Client: The target is a Spo0A C-terminal domain-containing protein from Lachnospiraceae, and the binder is a nanobody, numbered sequentially along its chain.

Target: MTKMTKEDALIREIFEPGRKGTQALASAVREAGKLLFEERVAMDDILVTKDIYPVVARQLGKDSRNIARQVERLANQCWDGMDEEQKKRYIGKELKDIRAPKDVIFYLAFYVRFRQGFYRVLEKEPGLLFGKRDS

Starting nanobody: EVQLVESGGGLVQPGGSLRLSCAASGSDFEPLVAAWYRQAPGKGRELVAGIGESGSTVYADSVKGRFTISRDNAKNTLYLQMNSLRPEDTAVYYCAFELLSRVTGRIRRYWGQGTLVTVSS

The two are predicted to dock like this:
């Protein structure tokens, strides 16, 4: 039995308990975290269709286009399903009048890494968006 | 659309100072972070300094203690005060803003055109 990852646990926290078919989103969030925080790739330099979806597709033994559609559907559901308190917690800002499901993967990757919302982390660590050379 | 206009580059002797400016114009965005990058001939573009909306900063080790990044949110302007300049600081300097677009809902980095700084005797 595969051990539940931090990404799986977070996704289950946001979605209804027992919701199936969320593994593709959890895997995408984990891959984004590796790119952002292990490989130190700047967020703007990550192309999800080239850098994330094919890797997730290989990991799950599925076609890359199917993974892209599945992740995008799940990201939309995740964004639309969060109320304002959840957005404050997981994203760190209400983002009223803004719909941003395409960045959900990155918002959640930050939360997994720091246990703080993306905007709250950036108040203290602005360099995280620009990519890093050895400091 | 966001447009960035840099100024303040030029030729300066070692030990001298320059102050770079970058004015941002545009609407329908939520600011996040801003930065100065530089690119020397034949080299990759590297982060020089970054600043968050609340004023928190980060610096490349090679410029700490010599360069100061600042911003004026009322003017949407980013500055880089460069003191004790060295020949190895010679590069094209670029400003960048990371913004959340209210139109697209995406975080994007916007670049200026670049301003040349030459440090030479």
């Amino acid at each position: 039995m595969t051990k539940m990852t931090k990404e799986d646990a977070l996704i289950r926290e946001i979605f209804e308990p027992g919701r199936k078919g969320t593994q593709a989103l959890a895997s995408a969030v984990r891959e984004a975290g590796k790119l952002l925080f292990e490989e130190r790739v700047a967020m703007d330099d990550i192309l999800v269709t080239k850098d994330i979806y094919p890797v997730v597709a290989r990991q799950l033994g599925k076609d890359s286009r199917n993974i892209a559609r599945q992740v995008e559907r799940l990201a939309n559901q995740c964004w639309d399903g969060m109320d304002e308190e959840q957005k404050k917690r997981y994203i760190g800002k209400e983002l009223k009048d803004i719909r941003a499901p395409k960045d959900v993967i990155f918002y959640l990757a930050f939360y997994v890494r720091f246990r703080q919302g993306f905007y709250r982390v950036l108040e203290k660590e602005p360099g995280l968006l620009f990519g890093k050379r050895d400091s | 659309e966001v447009q960035l206009v840099e100024s303040g580059g030029g030729l300066v002797q070692p030990g001298g100072s320059l102050r770079l400016s970058c004015a941002a114009s545009g609407s329908d965005f939520e600011p996040l972070v801003a930065a100065w990058y530089r690119q020397a001939p034949g080299k990759g573009r590297e982060l020089v300094a970054g600043i968050g909306e609340s004023g928190s900063t980060v610096y490349a080790d090679s410029v700490k203690g010599r360069f100061t990044i600042s911003r004026d949110n009322a003017k949407n302007t980013l500055y880089l005060q460069m003191n004790s300049l060295r020949p190895e600081d010679t590069a094209v300097y670029y400003c960048a803003f990371e913004l959340l677009s209210r139109v697209t809902g995406r975080i994007r980095r916007y670049w200026g055109q670049g301003t040349l700084v030459t440090v030479s005797s």

Where is the site?

Consultant: It spans helices and loops, including the target's D44, K93, D103, F118, Y119 and the stretch from E123 to F130. All structures and changes in binding here are computed, with no measurement to confirm them.

Client: The first trial is L32→I in CDR1 and S54→L in CDR2. L32 rests against the target's Y119, while S54 only grazes its E123.

Consultant: The pair is expected to help and is carried forward. I32 keeps the Y119 contact, and L54 lies against E123 with a backbone hydrogen bond to it. That added contact may explain the gain, though neither substitution is isolated.

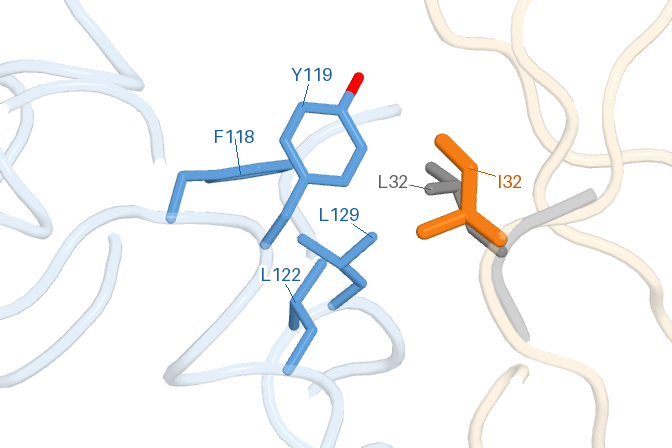
L32→I near the target's Y119, with the old side chain gray, the new one orange and target residues blue. Only one of the repeated predictions is pictured each time, with dashes for its possible hydrogen bonds; the description keeps to bonds found in a majority of the models.

Client: What about S56→N in CDR2, with G105→A and I107→A in CDR3? S56 hydrogen-bonds to the target's E123, and G105 brushes its D103. I107 contacts the target's M43, Y107 and F118 and makes a backbone hydrogen bond to D103.

Consultant: These are expected to hurt greatly, leaving no reliable model of the complex. Alanine may be too small to replace a well-packed isoleucine, but any of the three could contribute.

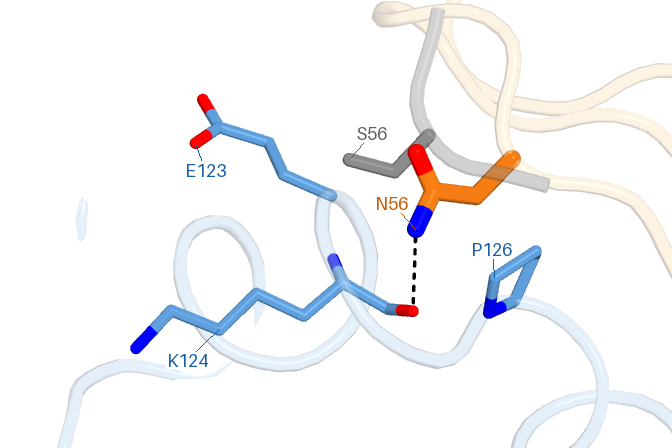
S56→N beside the target's E123, K124 and P126.

Client: Next are V33→W in CDR1 and E53→R in CDR2. V33 sits against the target's P126 and F130. E53 has a salt bridge to its K93 and a backbone hydrogen bond to its E123.

Consultant: They are expected to hurt badly, and the binder's placement becomes uncertain. Tryptophan may crowd a snug spot, while arginine would bring positive charge toward the target's lysine.

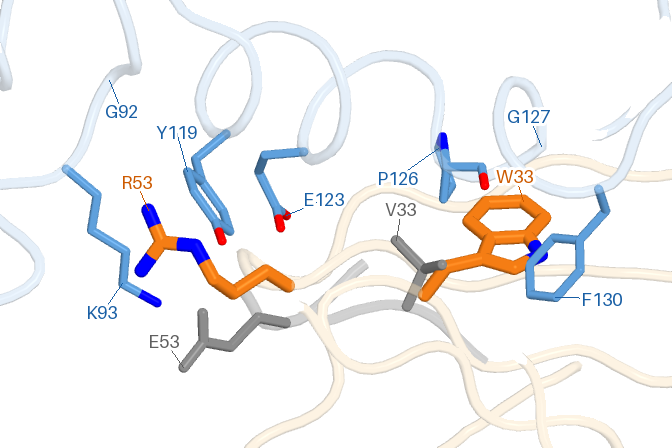
V33→W and E53→R overlaid on the earlier pose, near the target's K93, P126 and F130.

Client: And E53→K with R109→L in CDR3? E53 pairs with the target's K93. R109 contacts its D44 and F130, with a backbone hydrogen bond to D44 and a salt bridge to D45.

Consultant: This too is expected to hurt severely, with no dependable pose. Removing two favorable charge pairs, and making one potentially repulsive, is a plausible cause.

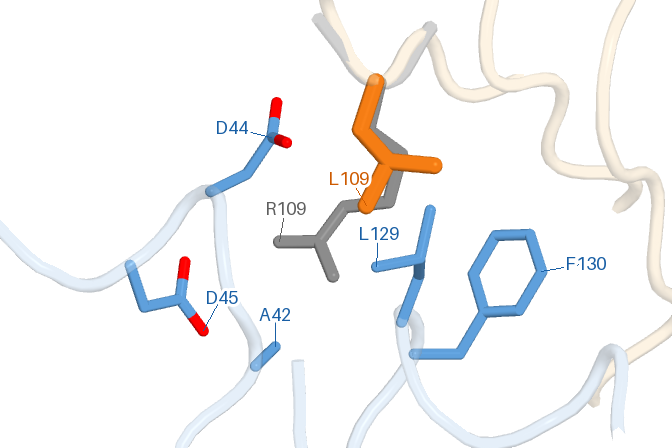
R109→L overlaid on the earlier pose, near the target's D44, D45 and F130.

Client: How about S56→T with L100→R in CDR3? S56 hydrogen-bonds to the target's E123, and L100 leans on its I98.

Consultant: The combination is expected to hurt. T56 keeps the hydrogen bonds, while R100 trades I98 for contact with the target's L95 and a hydrogen bond to its Y119. The binder's R106 also loses its salt bridge to the target's D103, so a disturbed CDR3 may be responsible.

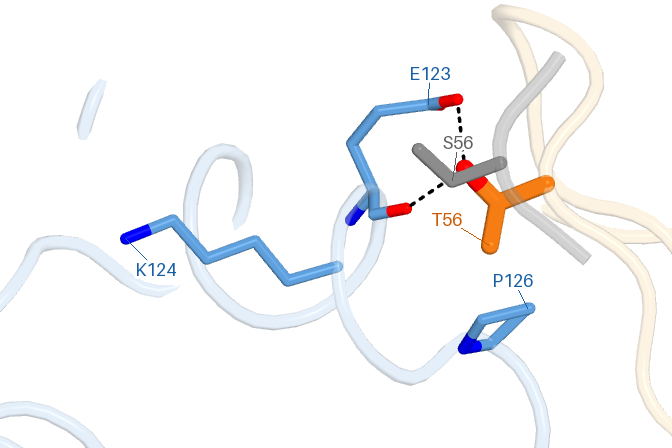
S56→T next to the target's E123, K124 and P126.

Client: Suppose we take A35→F in CDR1 and I107→R. A35 touches the target's F130, and I107 nestles among its M43, Y107 and F118.

Consultant: Expect them to hurt a great deal, as no convincing complex emerges. The new ring may lack room beside F130, and arginine would put a charge into a largely nonpolar patch.

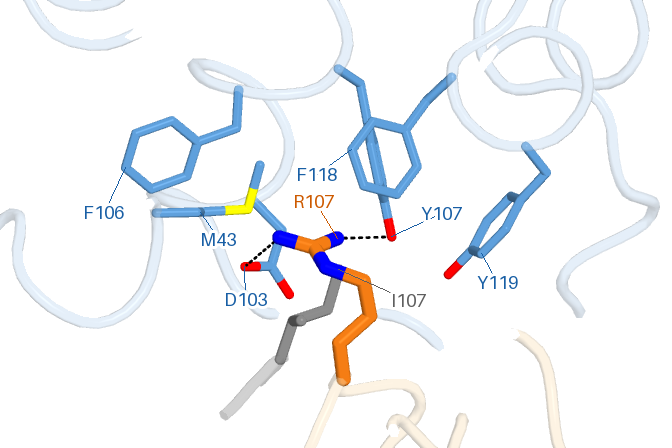
I107→R among the target's M43, D103, Y107 and F118.

Client: Then V33→I, with G50→L and L54→D in CDR2? V33 meets the target's P126 and F130, G50 skims its P126, and L54 lies along its E123.

Consultant: The set is expected to hurt heavily, and its binding position is unresolved. Extra bulk may jam against P126, and aspartate may repel E123.

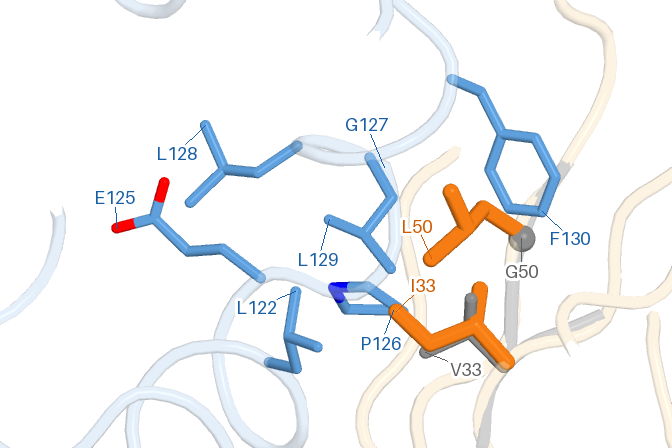
V33→I and G50→L overlaid on the earlier pose, by the target's P126 and F130.

Client: What of E98→D, R106→Y and R109→Y, all in CDR3? E98 touches the target's L129 and sits near its like-charged D44. R106 and R109 form salt bridges with the target's D103 and D45, respectively.

Consultant: They are expected to hurt sharply, giving no trustworthy pose. Presumably it is costly to give up both salt bridges while keeping an acid near D44.

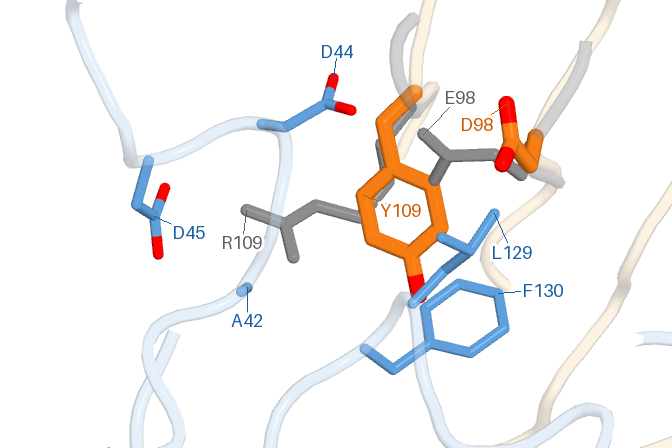
E98→D and R109→Y overlaid on the earlier pose, near the target's D44, D45 and L129.

Client: Now G52→S in CDR2, S56→N and E98→Y. G52 hardly reaches the target's E123 and P126, S56 hydrogen-bonds to E123, and E98 lies by its D44 and L129.

Consultant: These are expected to help, and all three join the best design so far. S52 hydrogen-bonds to E123 and packs against it and P126, while N56 bonds to E123's backbone. Y98 contacts the target's M43, D44, L129 and F130 and hydrogen-bonds to D44. Replacing repulsion with packing probably contributes, although the credit cannot be divided. Asparagine at binder position 56 is evidently tolerated in this setting.

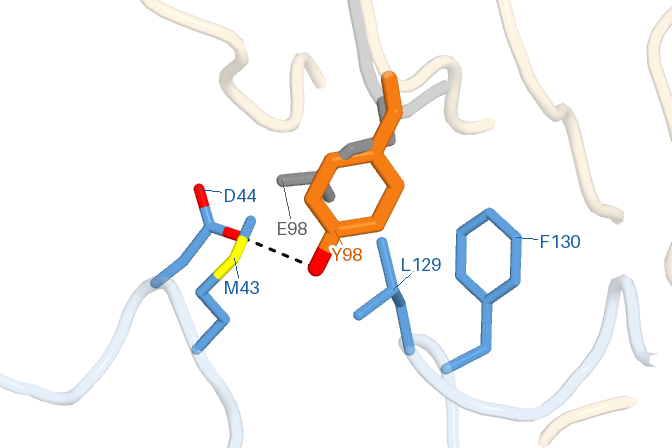
E98→Y amid the target's M43, D44, L129 and F130.

Client: Consider V33→P, E53→L and I107→L. V33 touches the target's F130 and E53 pairs with its K93. I107 now contacts its F118 and Y119, with a backbone hydrogen bond to D103.

Consultant: Together they are expected to hurt. P33 adds contact with the target's L129, but L53 cannot form the salt bridge, and L107 retains only F118. Those losses may outweigh the addition.

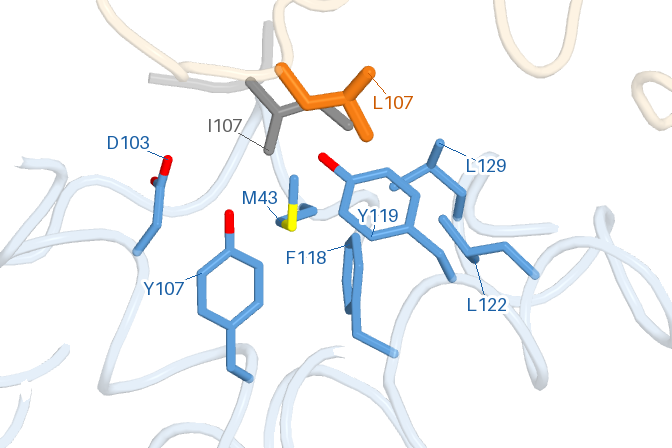
I107→L near the target's D103, F118 and Y119.

Client: What about I32→T, I51→T in CDR2, and R109→F? I32 rests on the target's Y119 and I51 grazes its P126. R109 contacts its D44 and F130 and now forms a salt bridge with its D134.

Consultant: Predicted binding is essentially unchanged, so the best design so far stays. Both threonines keep the old contacts. F109 still packs against D44 and F130 but loses the salt bridge and a backbone hydrogen bond. New contacts elsewhere may compensate, so arginine seems dispensable here in this combination.

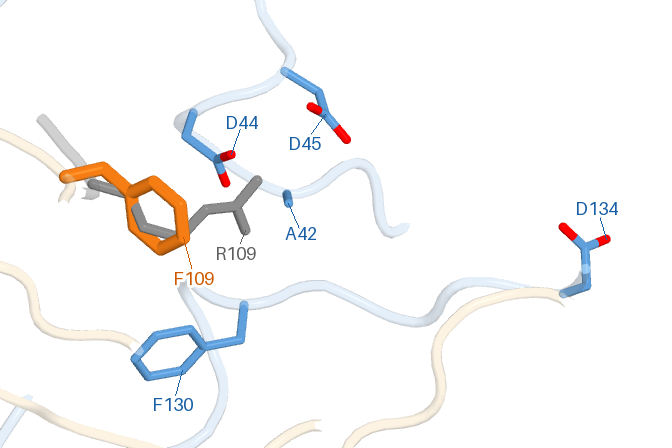
R109→F beside the target's D44, F130 and D134.

Client: And S52→M with L100→I? S52 hydrogen-bonds to the target's E123 and touches its P126. L100 now only brushes its L95, I98 and Y119.

Consultant: The pair is expected to hurt greatly. The binder shifts, M52 keeps only P126, and I100 makes little contact. The binder's E53 also loses its hydrogen bond to E123. Methionine may be too long for a spot that suits a small hydroxyl.

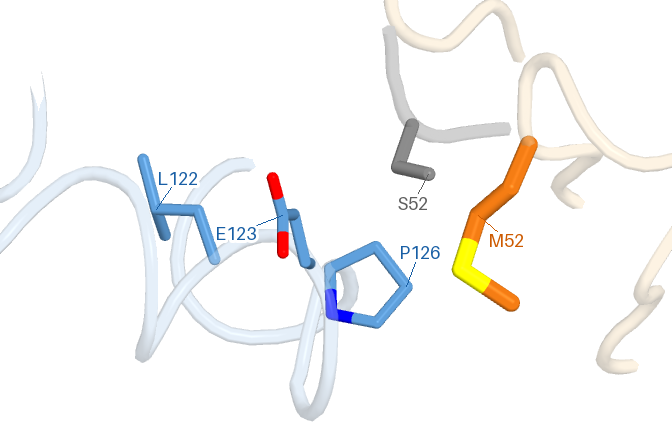
S52→M by the target's L122, E123 and P126.

Client: How do I51→A and L54→E fare? I51 skims the target's P126, while L54 packs against its E123 and makes a backbone hydrogen bond to it.

Consultant: They are expected to hurt. A51 remains marginal, and E54 keeps the contacts but sets a negative charge beside E123. Repulsion would fit the earlier aspartate variant too, though the binder's framework Y37 also loses its hold on the target's F130.

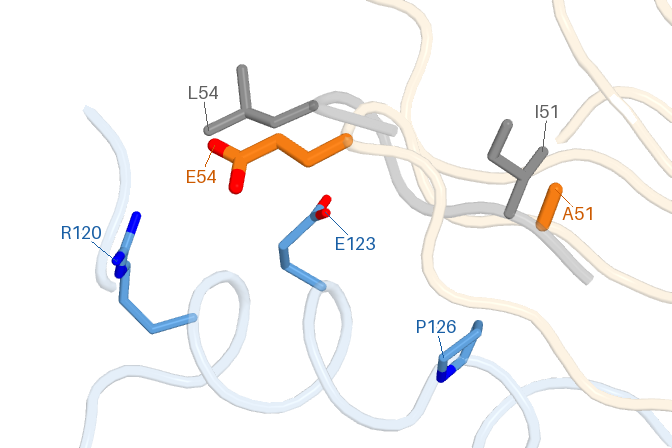
I51→A and L54→E near the target's R120, E123 and P126.

Client: Take R102→M in CDR3 with I107→N. R102 barely reaches the target's K96 and I98. I107 contacts its F118 and Y119 and hydrogen-bonds through the backbone to its D103.

Consultant: That is expected to hurt. M102 finds no stable contact, and N107 merely grazes the target's D44. Losing the isoleucine's packing is the likelier cause, since the arginine touched so little.

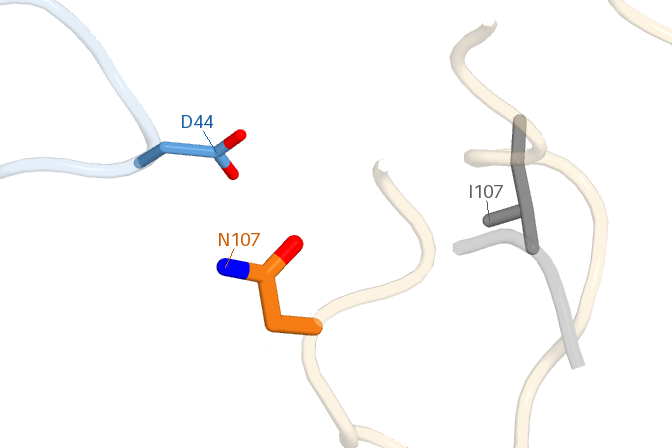
I107→N near the target's D44, with the old binder overlaid on the new pose.

Client: What about V58→F in CDR2 with R102→A? V58 lightly touches the target's P126 and G127, and R102 skims its K96 and I98.

Consultant: Both are kept, as the pair is expected to help. F58 spreads across the target's P126, G127 and R133, and A102 settles against its K96. A broader nonpolar surface and less positive charge near that lysine may each contribute, despite lost contacts with the target's D134.

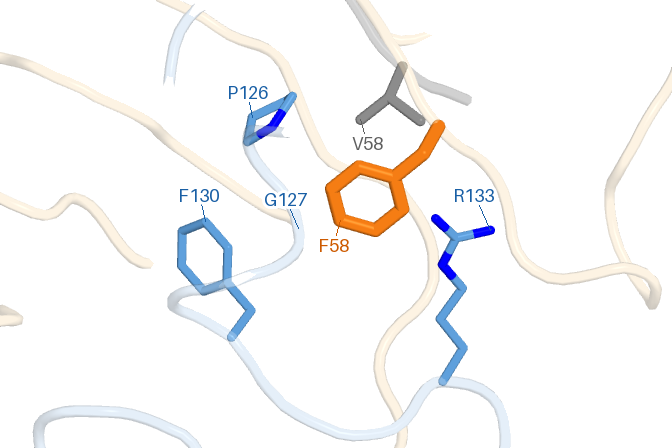
V58→F against the target's P126, G127, F130 and R133.

Client: Which design is best overall?

Consultant: The one carrying L32→I, G52→S, S54→L, S56→N, V58→F, E98→Y and R102→A. It is predicted to bind far better than the starting nanobody, with a confidently modelled interface.

Its sequence is: EVQLVESGGGLVQPGGSLRLSCAASGSDFEPIVAAWYRQAPGKGRELVAGISELGNTFYADSVKGRFTISRDNAKNTLYLQMNSLRPEDTAVYYCAFYLLSAVTGRIRRYWGQGTLVTVSS

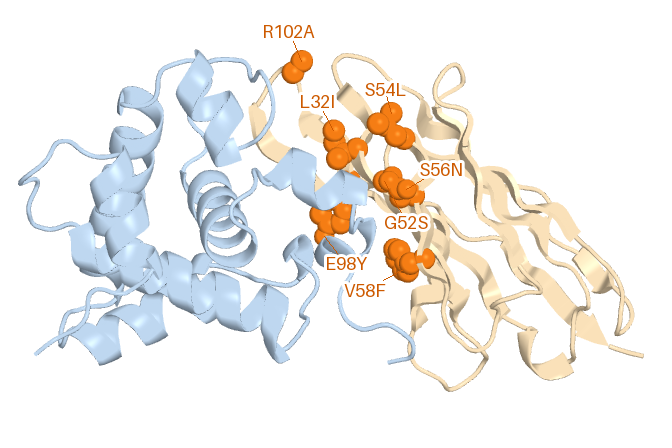
The final complex, with the target pale blue, the binder pale orange and the changed side chains as orange spheres.

Client: So what does this target want from a binder?

Consultant: The predictions favor nonpolar cover over the target's P126, L129 and F130, with aromatic rings at binder positions 58 and 98, compact residues at 33 and 35, and the framework's Y37 and L47 alongside. The target's E123 suits hydrogen-bond donors, namely the binder's S52 and N56, with uncharged L54 beside them. The target's F118 and Y119 suit the binder's I107, as every variant replacing it fares worse. Its acidic D44 and D45 pair with the binder's R108 and R109, though the latter seems replaceable, and its K93 pairs with the binder's E30.

Because substitutions come in groups, the warnings are inferences. On the binder, avoid acids at 54 and 98, positive charge at 53, added bulk at 33, 35 and 50, a long side chain at 52, and small, polar or charged replacements for I107.